# Tuning a minibinder against a Solirubrobacter Rrf2 regulator

The surface this binder covers is mostly helical, a hydrophobic patch with small polar residues on one side and glutamates on another. It belongs to an Rrf2 family transcriptional regulator from Solirubrobacter. All structures and outcomes here are computed rather than measured, so real binding may differ.

Target sequence: MPAPTNTQFSLAVHVLTLLGSQAPALVSSEFLAGSAGTSPEHVRRVLAPLRRAGLVRSRPGPSGGWQLDGAGCETTLGEIWRAVHGDAGVLGVHVAAPDCDVGQRIQSALEDLERRAVDALVAELDQQTLGQLVSETSGVTLSGRT

Starting binder, 73 residues: GESPKEKDEREAKEFLKKLKKKLKTAKKNGLSKETVDVLENFIEANGGMKIMRDILDRIIDRLEKRAAEAAAQ

Here is the predicted structure of the unmutated complex.
């Protein structure tokens, strides 16, 4: 029986939550990969779109690593979703367009319903911040207990 | 005994079964077919990560609640 698979989104959430818990320290791809149970190459593939979206920054070299950028812990899970998936084809539920007019209109309507469903999911993701996850997973980092 | 990796895989499978059952109930309670389909794909793609399991559970609850509230209006 196949184990549930990692995706770019769930790995991105894991990686960013770990960066938040370690802030302001730079964190290596190797450390992030060990925590996530994956390879450093896979982590770097996920980090690339996050960097392009301004959610992380990197410092090259042996003393380098990754840290949160932009809004930091105020970043929402919806922003992470959008950074990983972009604006198009978010969950791969598309069906090839049919050859007839009626079929094309049905396909367009189904795509609109899918888009609305994805928008509802992303809106719920926008209700959670990275900082909330950091607090929930660490118990001490963002709760403000000093 | 069960290795740590085998334990995580078993817990992930049990959680996915729980979430899929939850979606069947949510569909009966008014969540649209398209939303259920999107959530099934989301769960299959993301449910393997431990950090995602509680998030997925909460998202299904909130979407089901919003759908039930919309139907009641």
């Amino acid at each position: 029986m196949p184990a549930p698979t990692n995706t770019q989104f769930s790995l991105a959430v894991h990686v960013l939550t770990l960066l938040g818990s370690q802030a302001p320290a730079l964190v290596s791809s190797e450390f992030l990969a060990g925590s996530a149970g994956t390879s450093p190459e896979h982590v770097r593939r996920v980090l690339a779109p996050l960097r392009r979206a301004g959610l992380v920054r990197s410092r090259p070299g042996p003393s380098g690593g990754w840290q949160l950028d932009g809004a930091g812990c105020e970043t929402t899970l919806g922003e992470i979703w959008r950074a990983v998936h972009g604006d198009a084809g978010v969950l791969g539920v598309h069906v090839a367009a049919p050859d007839c007019d009626v079929g094309q209109r049905i396909q367009s309507a189904l795509e609109d319903l899918e888009r609305r469903a994805v928008d509802a999911l992303v809106a719920e993701l926008d209700q959670q911040t990275l900082g909330q996850l950091v607090s929930e997973t660490s118990g001490v980092t963002l709760s403000g207990r000093t | 005994g069960e290795s740590p990796k085998e334990k995580d895989e078993r817990e992930a499978k049990e959680f996915l079964k729980k979430l899929k059952k939850k979606l069947k109930t949510a569909k009966k309670n008014g969540l649209s077919k398209e939303t259920v389909d999107v959530l099934e794909n989301f769960i299959e793609a993301n449910g393997g990560m431990k950090i995602m399991r509680d998030i997925l559970d909460r998202i299904i609850d909130r979407l089901e609640k919003r759908a039930a509230e919309a139907a009641a209006q």

The binder meets the target with helix 2, helix 3 and the loop between them. Each variant mutates the baseline, meaning the best binder so far.

1. Is Val38→Ser + Phe42→Met + Gly48→Asp + Met52→Ile expected to outperform the baseline? Prediction: No, it falls far short. In the baseline, Val38 and Phe42 on helix 2 cover hydrophobic target residues including Val118, Phe9 and Trp81, while Met52 on helix 3 meets the target's Val13. The variant cannot be placed reliably. Lost hydrophobic packing is a plausible cause, though no mutation is isolated.

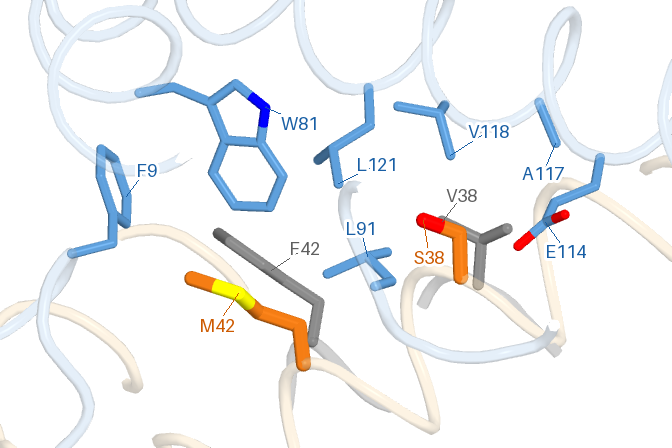
Phe42→Met and Val38→Ser on the earlier pose near target Phe9, Trp81 and Leu121, with old side chains gray, new ones orange and target residues blue. Each close-up shows one of several predicted models, with close polar atoms joined by dashes; the description keeps to bonds found in a majority of the models.

2. Does Gly48→Glu strengthen the binder's modelled hold? Prediction: No, binding gets weaker. This loop glycine only grazes target Thr5, and glutamate finds no lasting partner. Binder Ile51 loses its packing on target Val13 and Thr17, which may reflect a disturbed loop.

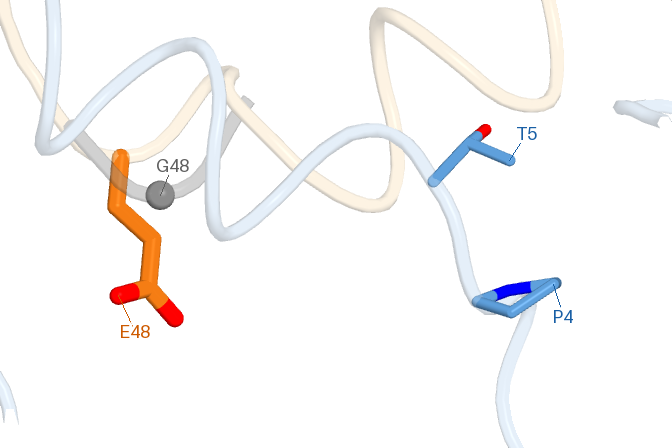
Gly48→Glu with target Pro4 and Thr5.

3. Is Phe15→Glu + Thr35→Val + Leu56→Ile + Asp57→Ser predicted to bind worse than the baseline? Prediction: No, it is far better, and becomes the baseline. On helix 2, Thr35 only brushes target Ala117, whereas valine, with a methyl in place of the hydroxyl, packs against it. Binder Val38 also gains target Leu121. A more continuous hydrophobic face may help, but the other three mutations could contribute despite making no steady contact.

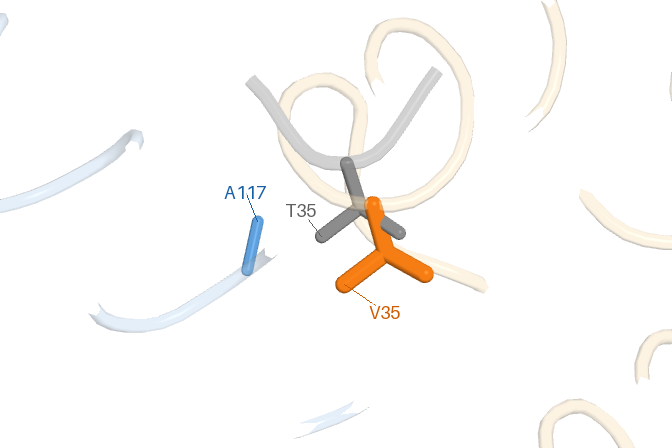
Thr35→Val with target Ala117.

4. Should we expect Glu34→Trp + Val38→Trp + Ala45→Gln + Asn46→Gln to beat the baseline? Prediction: No, it does far worse. Position 34 adds target Leu110 to its contact with Leu113, while position 38 trades target Ala117 and Val118 for Trp81 and Leu91. The binder shifts, and its Met49 leaves target Ser10, Leu11 and His14. Four larger side chains may be more than this face of helix 2 can accommodate.

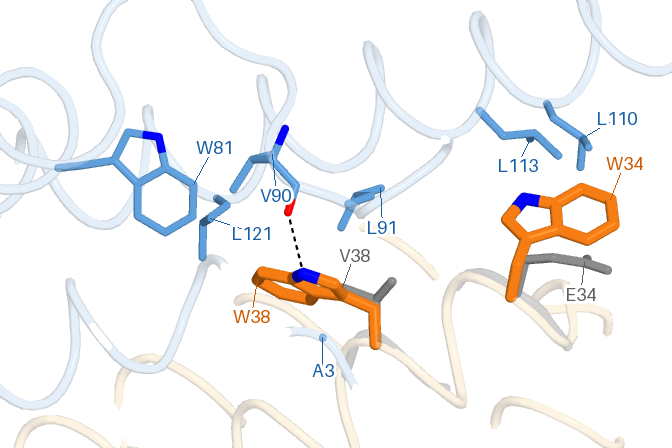
Val38→Trp and Glu34→Trp near target Trp81, Leu91 and Leu113, with the old binder laid onto the new pose.

5. Does Asp8→Ile + Leu39→Ile + Asn46→Asp + Arg66→Lys tighten predicted binding? Prediction: No, it becomes much weaker. Asn46 on helix 2 touches target Asn6 and hydrogen bonds to the backbone of target Ser10. Aspartate still bonds to Ser10, but loses the backbone bond and the Asn6 contact. Lys66 keeps arginine's salt bridge to target Glu124. Replacing a neutral amide with a charge at 46 is one possible cause.

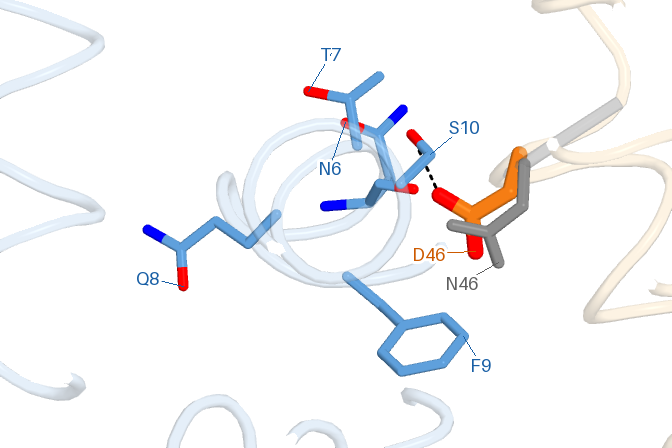
Asn46→Asp with target Asn6, Thr7 and Ser10.

6. Is Glu34→Phe + Phe42→Leu + Met49→Trp + Arg62→Tyr a poorer binder in the model? Prediction: Yes, by a wide margin. The mutations remove the ring resting on target Phe9 and Trp81, add bulk beside target His14 and delete a charge paired with target Glu124. Without a dependable pose, these effects cannot be separated.

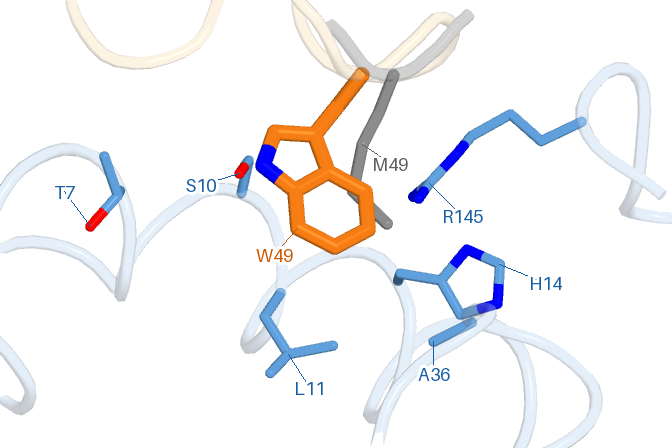
Met49→Trp on the earlier pose, near target Ser10, Leu11 and His14.

7. Is Glu34→Asp + Phe42→Ile + Met52→Tyr + Arg58→Asp expected to improve on the baseline? Prediction: No, it is far worse. The baseline's Phe42 and Met52 both rest on target Phe9, and its Arg58 bonds to target Gln128 and Glu136. The variant's placement is uncertain, but reshaped packing and an acid facing Glu136 could both hurt.

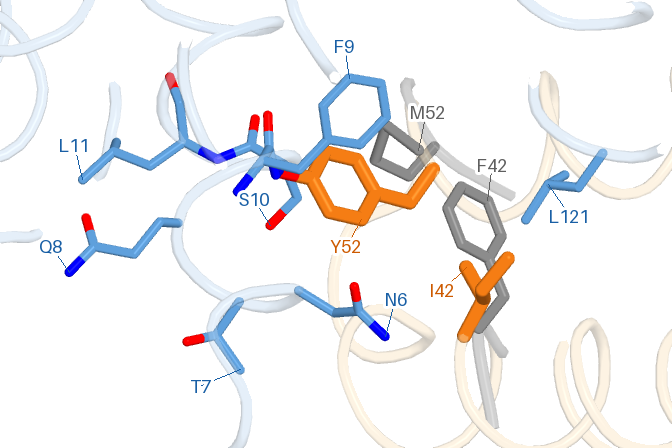
Met52→Tyr and Phe42→Ile on the earlier pose, near target Phe9, Ser10 and Leu121.

8. Does Glu34→Asn + Ala45→Ser + Ile51→Met + Ile55→Ala firm up the computed grip? Prediction: No, it weakens greatly. In the baseline, Ile51 lies against target Thr17 and Leu133, and Ile55 against target Leu77 and Leu133. Alanine is probably too short to fill that space, though there is no trustworthy pose to confirm it.

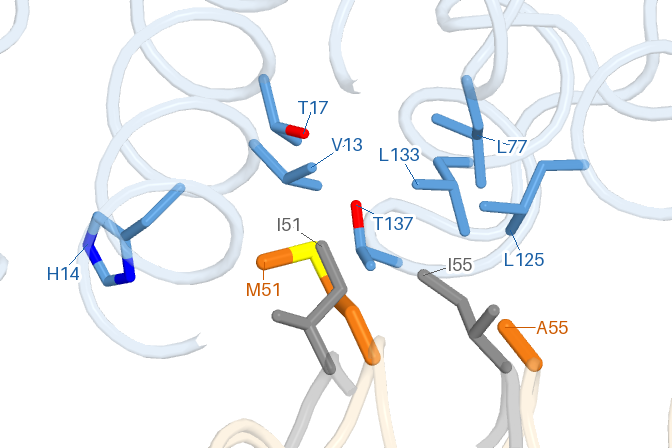
Ile51→Met and Ile55→Ala with target Thr17, Leu77 and Leu133.

9. Is Val35→Thr + Val38→Ser + Phe42→Met + Met49→Asp predicted to bind less well? Prediction: Yes, far less well. The baseline's two valines cover target Ala117, Val118 and Leu121, a nonpolar stretch with little to offer hydroxyl groups. The binder also loses its Phe42 ring and gains a loop charge. No convincing pose emerges, so weaker hydrophobic packing remains an inference.

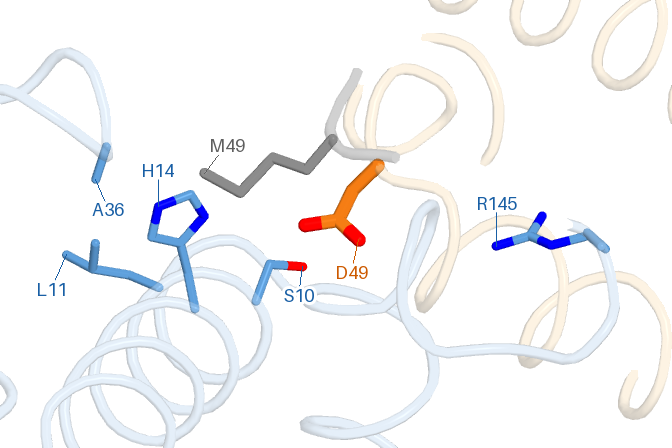
Met49→Asp with target Ser10, Leu11 and His14.

10. Should Glu34→Leu + Val38→Phe + Asn46→Tyr + Arg58→Thr outperform the baseline in the model? Prediction: No, it trails badly. Phe38 reaches target Phe9 and Trp81, and Tyr46 reaches target His14. However, the binder moves, its Phe42 loses target Trp81 and Leu121, and position 58 loses its salt bridge to target Glu136. The new contacts seem to displace more useful ones.

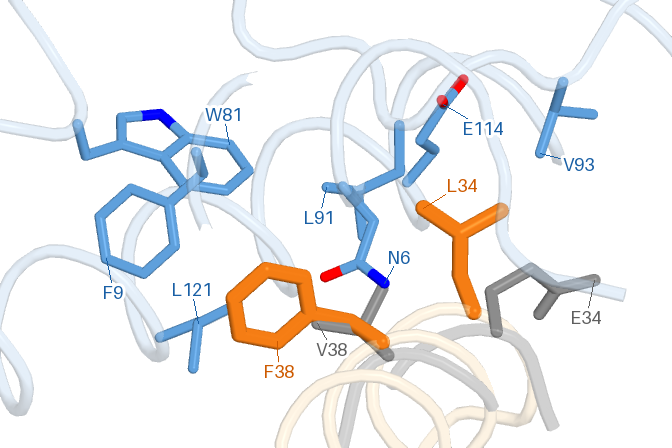
Val38→Phe and Glu34→Leu near target Phe9, Trp81 and Leu91, with the old binder laid onto the new pose.

11. Does Val38→Ser + Met49→Ser + Ile51→Lys + Arg66→Lys strengthen expected binding? Prediction: No, it is much weaker. Val38 normally meets the hydrophobic stretch around target Val118, and Ile51 meets target Leu133. Polar or charged replacements probably suit neither site, but the variant has no reliable pose to inspect.

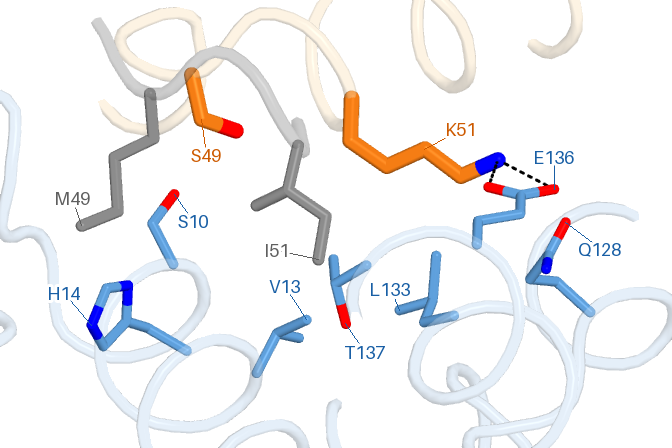
Ile51→Lys and Met49→Ser with target Ser10, His14 and Leu133.

12. Is Phe42→Leu + Asn46→Asp + Ile59→Arg + Arg66→Lys modelled as worse than the baseline? Prediction: Yes, far worse. Ile59 on helix 3 nestles against target Leu121, Glu124 and Leu125. Arginine might pair with the glutamate, but would bring charge beside two leucines. With binder positions 42 and 46 also changed and the pose unresolved, the cause stays open.

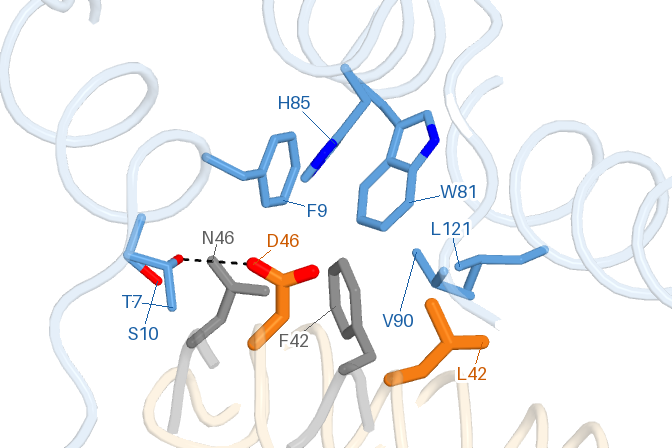
Asn46→Asp and Phe42→Leu with target Phe9, Ser10 and Trp81.

13. Is Gly48→Phe expected to beat the baseline? Prediction: No, it underperforms. Neither residue holds a contact with the target. Elsewhere, binder Met49 loses target Leu11, and packing on target Glu124 passes from binder Arg66 to Arg62. These changes offer no clear explanation.

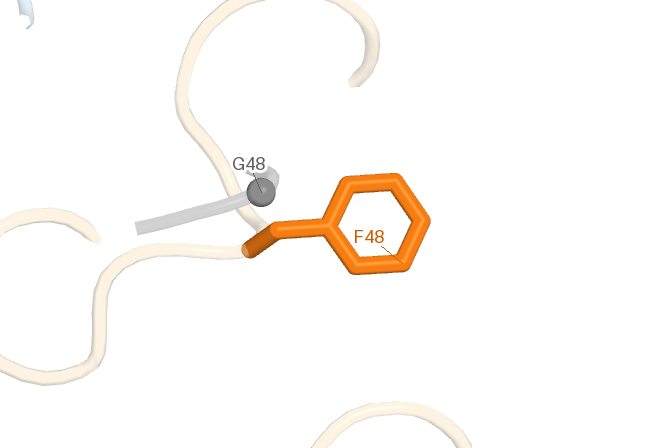
Gly48→Phe, with no target residue near enough to draw.

14. Does Arg66→Lys alone strengthen the predicted hold? Prediction: Yes, and it becomes the baseline. On helix 3, lysine keeps the salt bridge to target Glu124 while giving up arginine's packing against it. The contacts do not explain the gain, but it suggests that other mutations drove the losses in variants 5, 11 and 12.

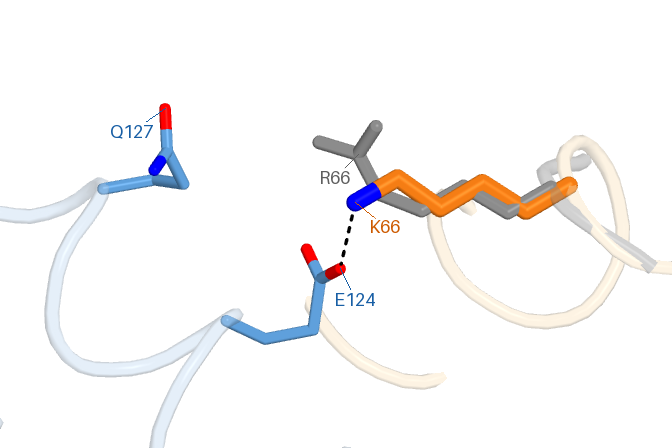
Arg66→Lys with target Glu124 and Gln127.

15. Is Thr25→Lys + Gly48→Glu + Met49→Ser + Asp54→Pro expected to bind worse? Prediction: No, it is better, and all four mutations join the baseline. Met49 lies against target Ser10 and His14, whereas serine only skims Ser10. The other three make no steady contact, so the interface does not account for the gain. Gly48→Glu hurts alone in variant 2. Perhaps Ser49, or Pro54 early in helix 3, changes what the loop tolerates.

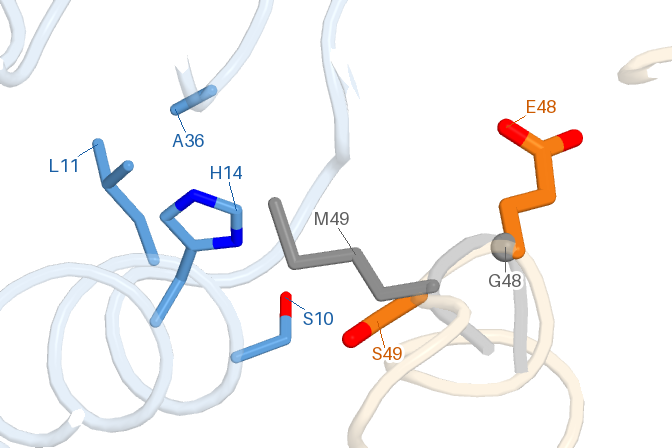
Met49→Ser and Gly48→Glu with target Ser10, Leu11 and His14.

16. Is Lys5→Ala predicted to outperform the baseline? Prediction: No, it is on par, and the baseline stays. Lys5 on helix 1 has no lasting target contact, and alanine merely grazes target Arg145, consistent with a peripheral position.

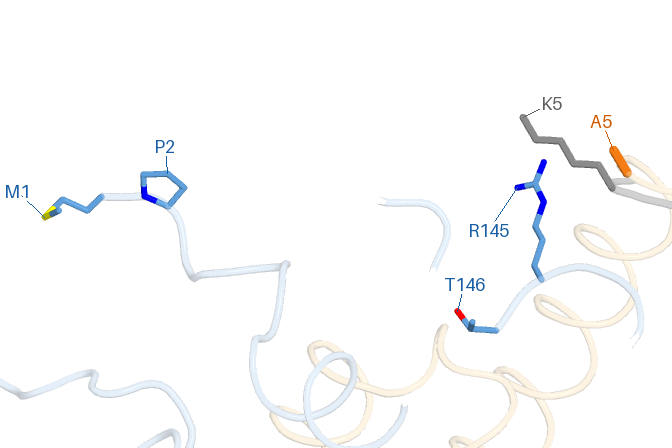
Lys5→Ala with target Met1, Pro2, Arg145 and Thr146.

The best design is variant 15, predicted to bind far better than the start. It carries Phe15→Glu + Thr25→Lys + Thr35→Val + Gly48→Glu + Met49→Ser + Asp54→Pro + Leu56→Ile + Asp57→Ser + Arg66→Lys.

Final binder: GESPKEKDEREAKEELKKLKKKLKKAKKNGLSKEVVDVLENFIEANGESKIMRPIISRIIDRLEKKAAEAAAQ

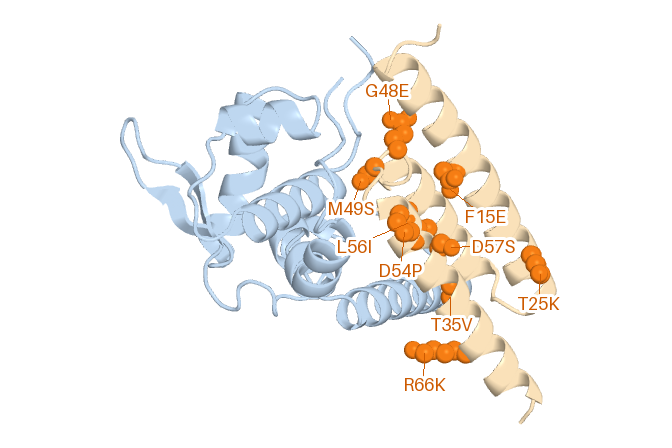
The final complex, with the target pale blue, the binder pale orange and side chains that differ from the start as orange spheres.

The predictions favor a closely fitted hydrophobic center. On binder helix 2, that means compact valines at 35 and 38 against the target's Ala117 region, and aromatic Phe42 against target Phe9, Trp81 and Leu121. Binder Ile51, Met52, Ile55, Ile59 and Leu63 extend this nonpolar face. Around it, they favor neutral Asn46 bonding to the backbone of target Ser10, and positive charges facing the target's acids: Arg58 for Glu136, and Arg62 and Lys66 for Glu124.

They disfavor serine or large rings at binder position 38, replacing Phe42 or Asn46, shrinking Ile55 and putting charge at 51 or 59, although these warnings all come from combined mutations. In the binder's loop, Met49 can give way to serine in at least one setting, while changes at 48 are best judged together with their neighbors.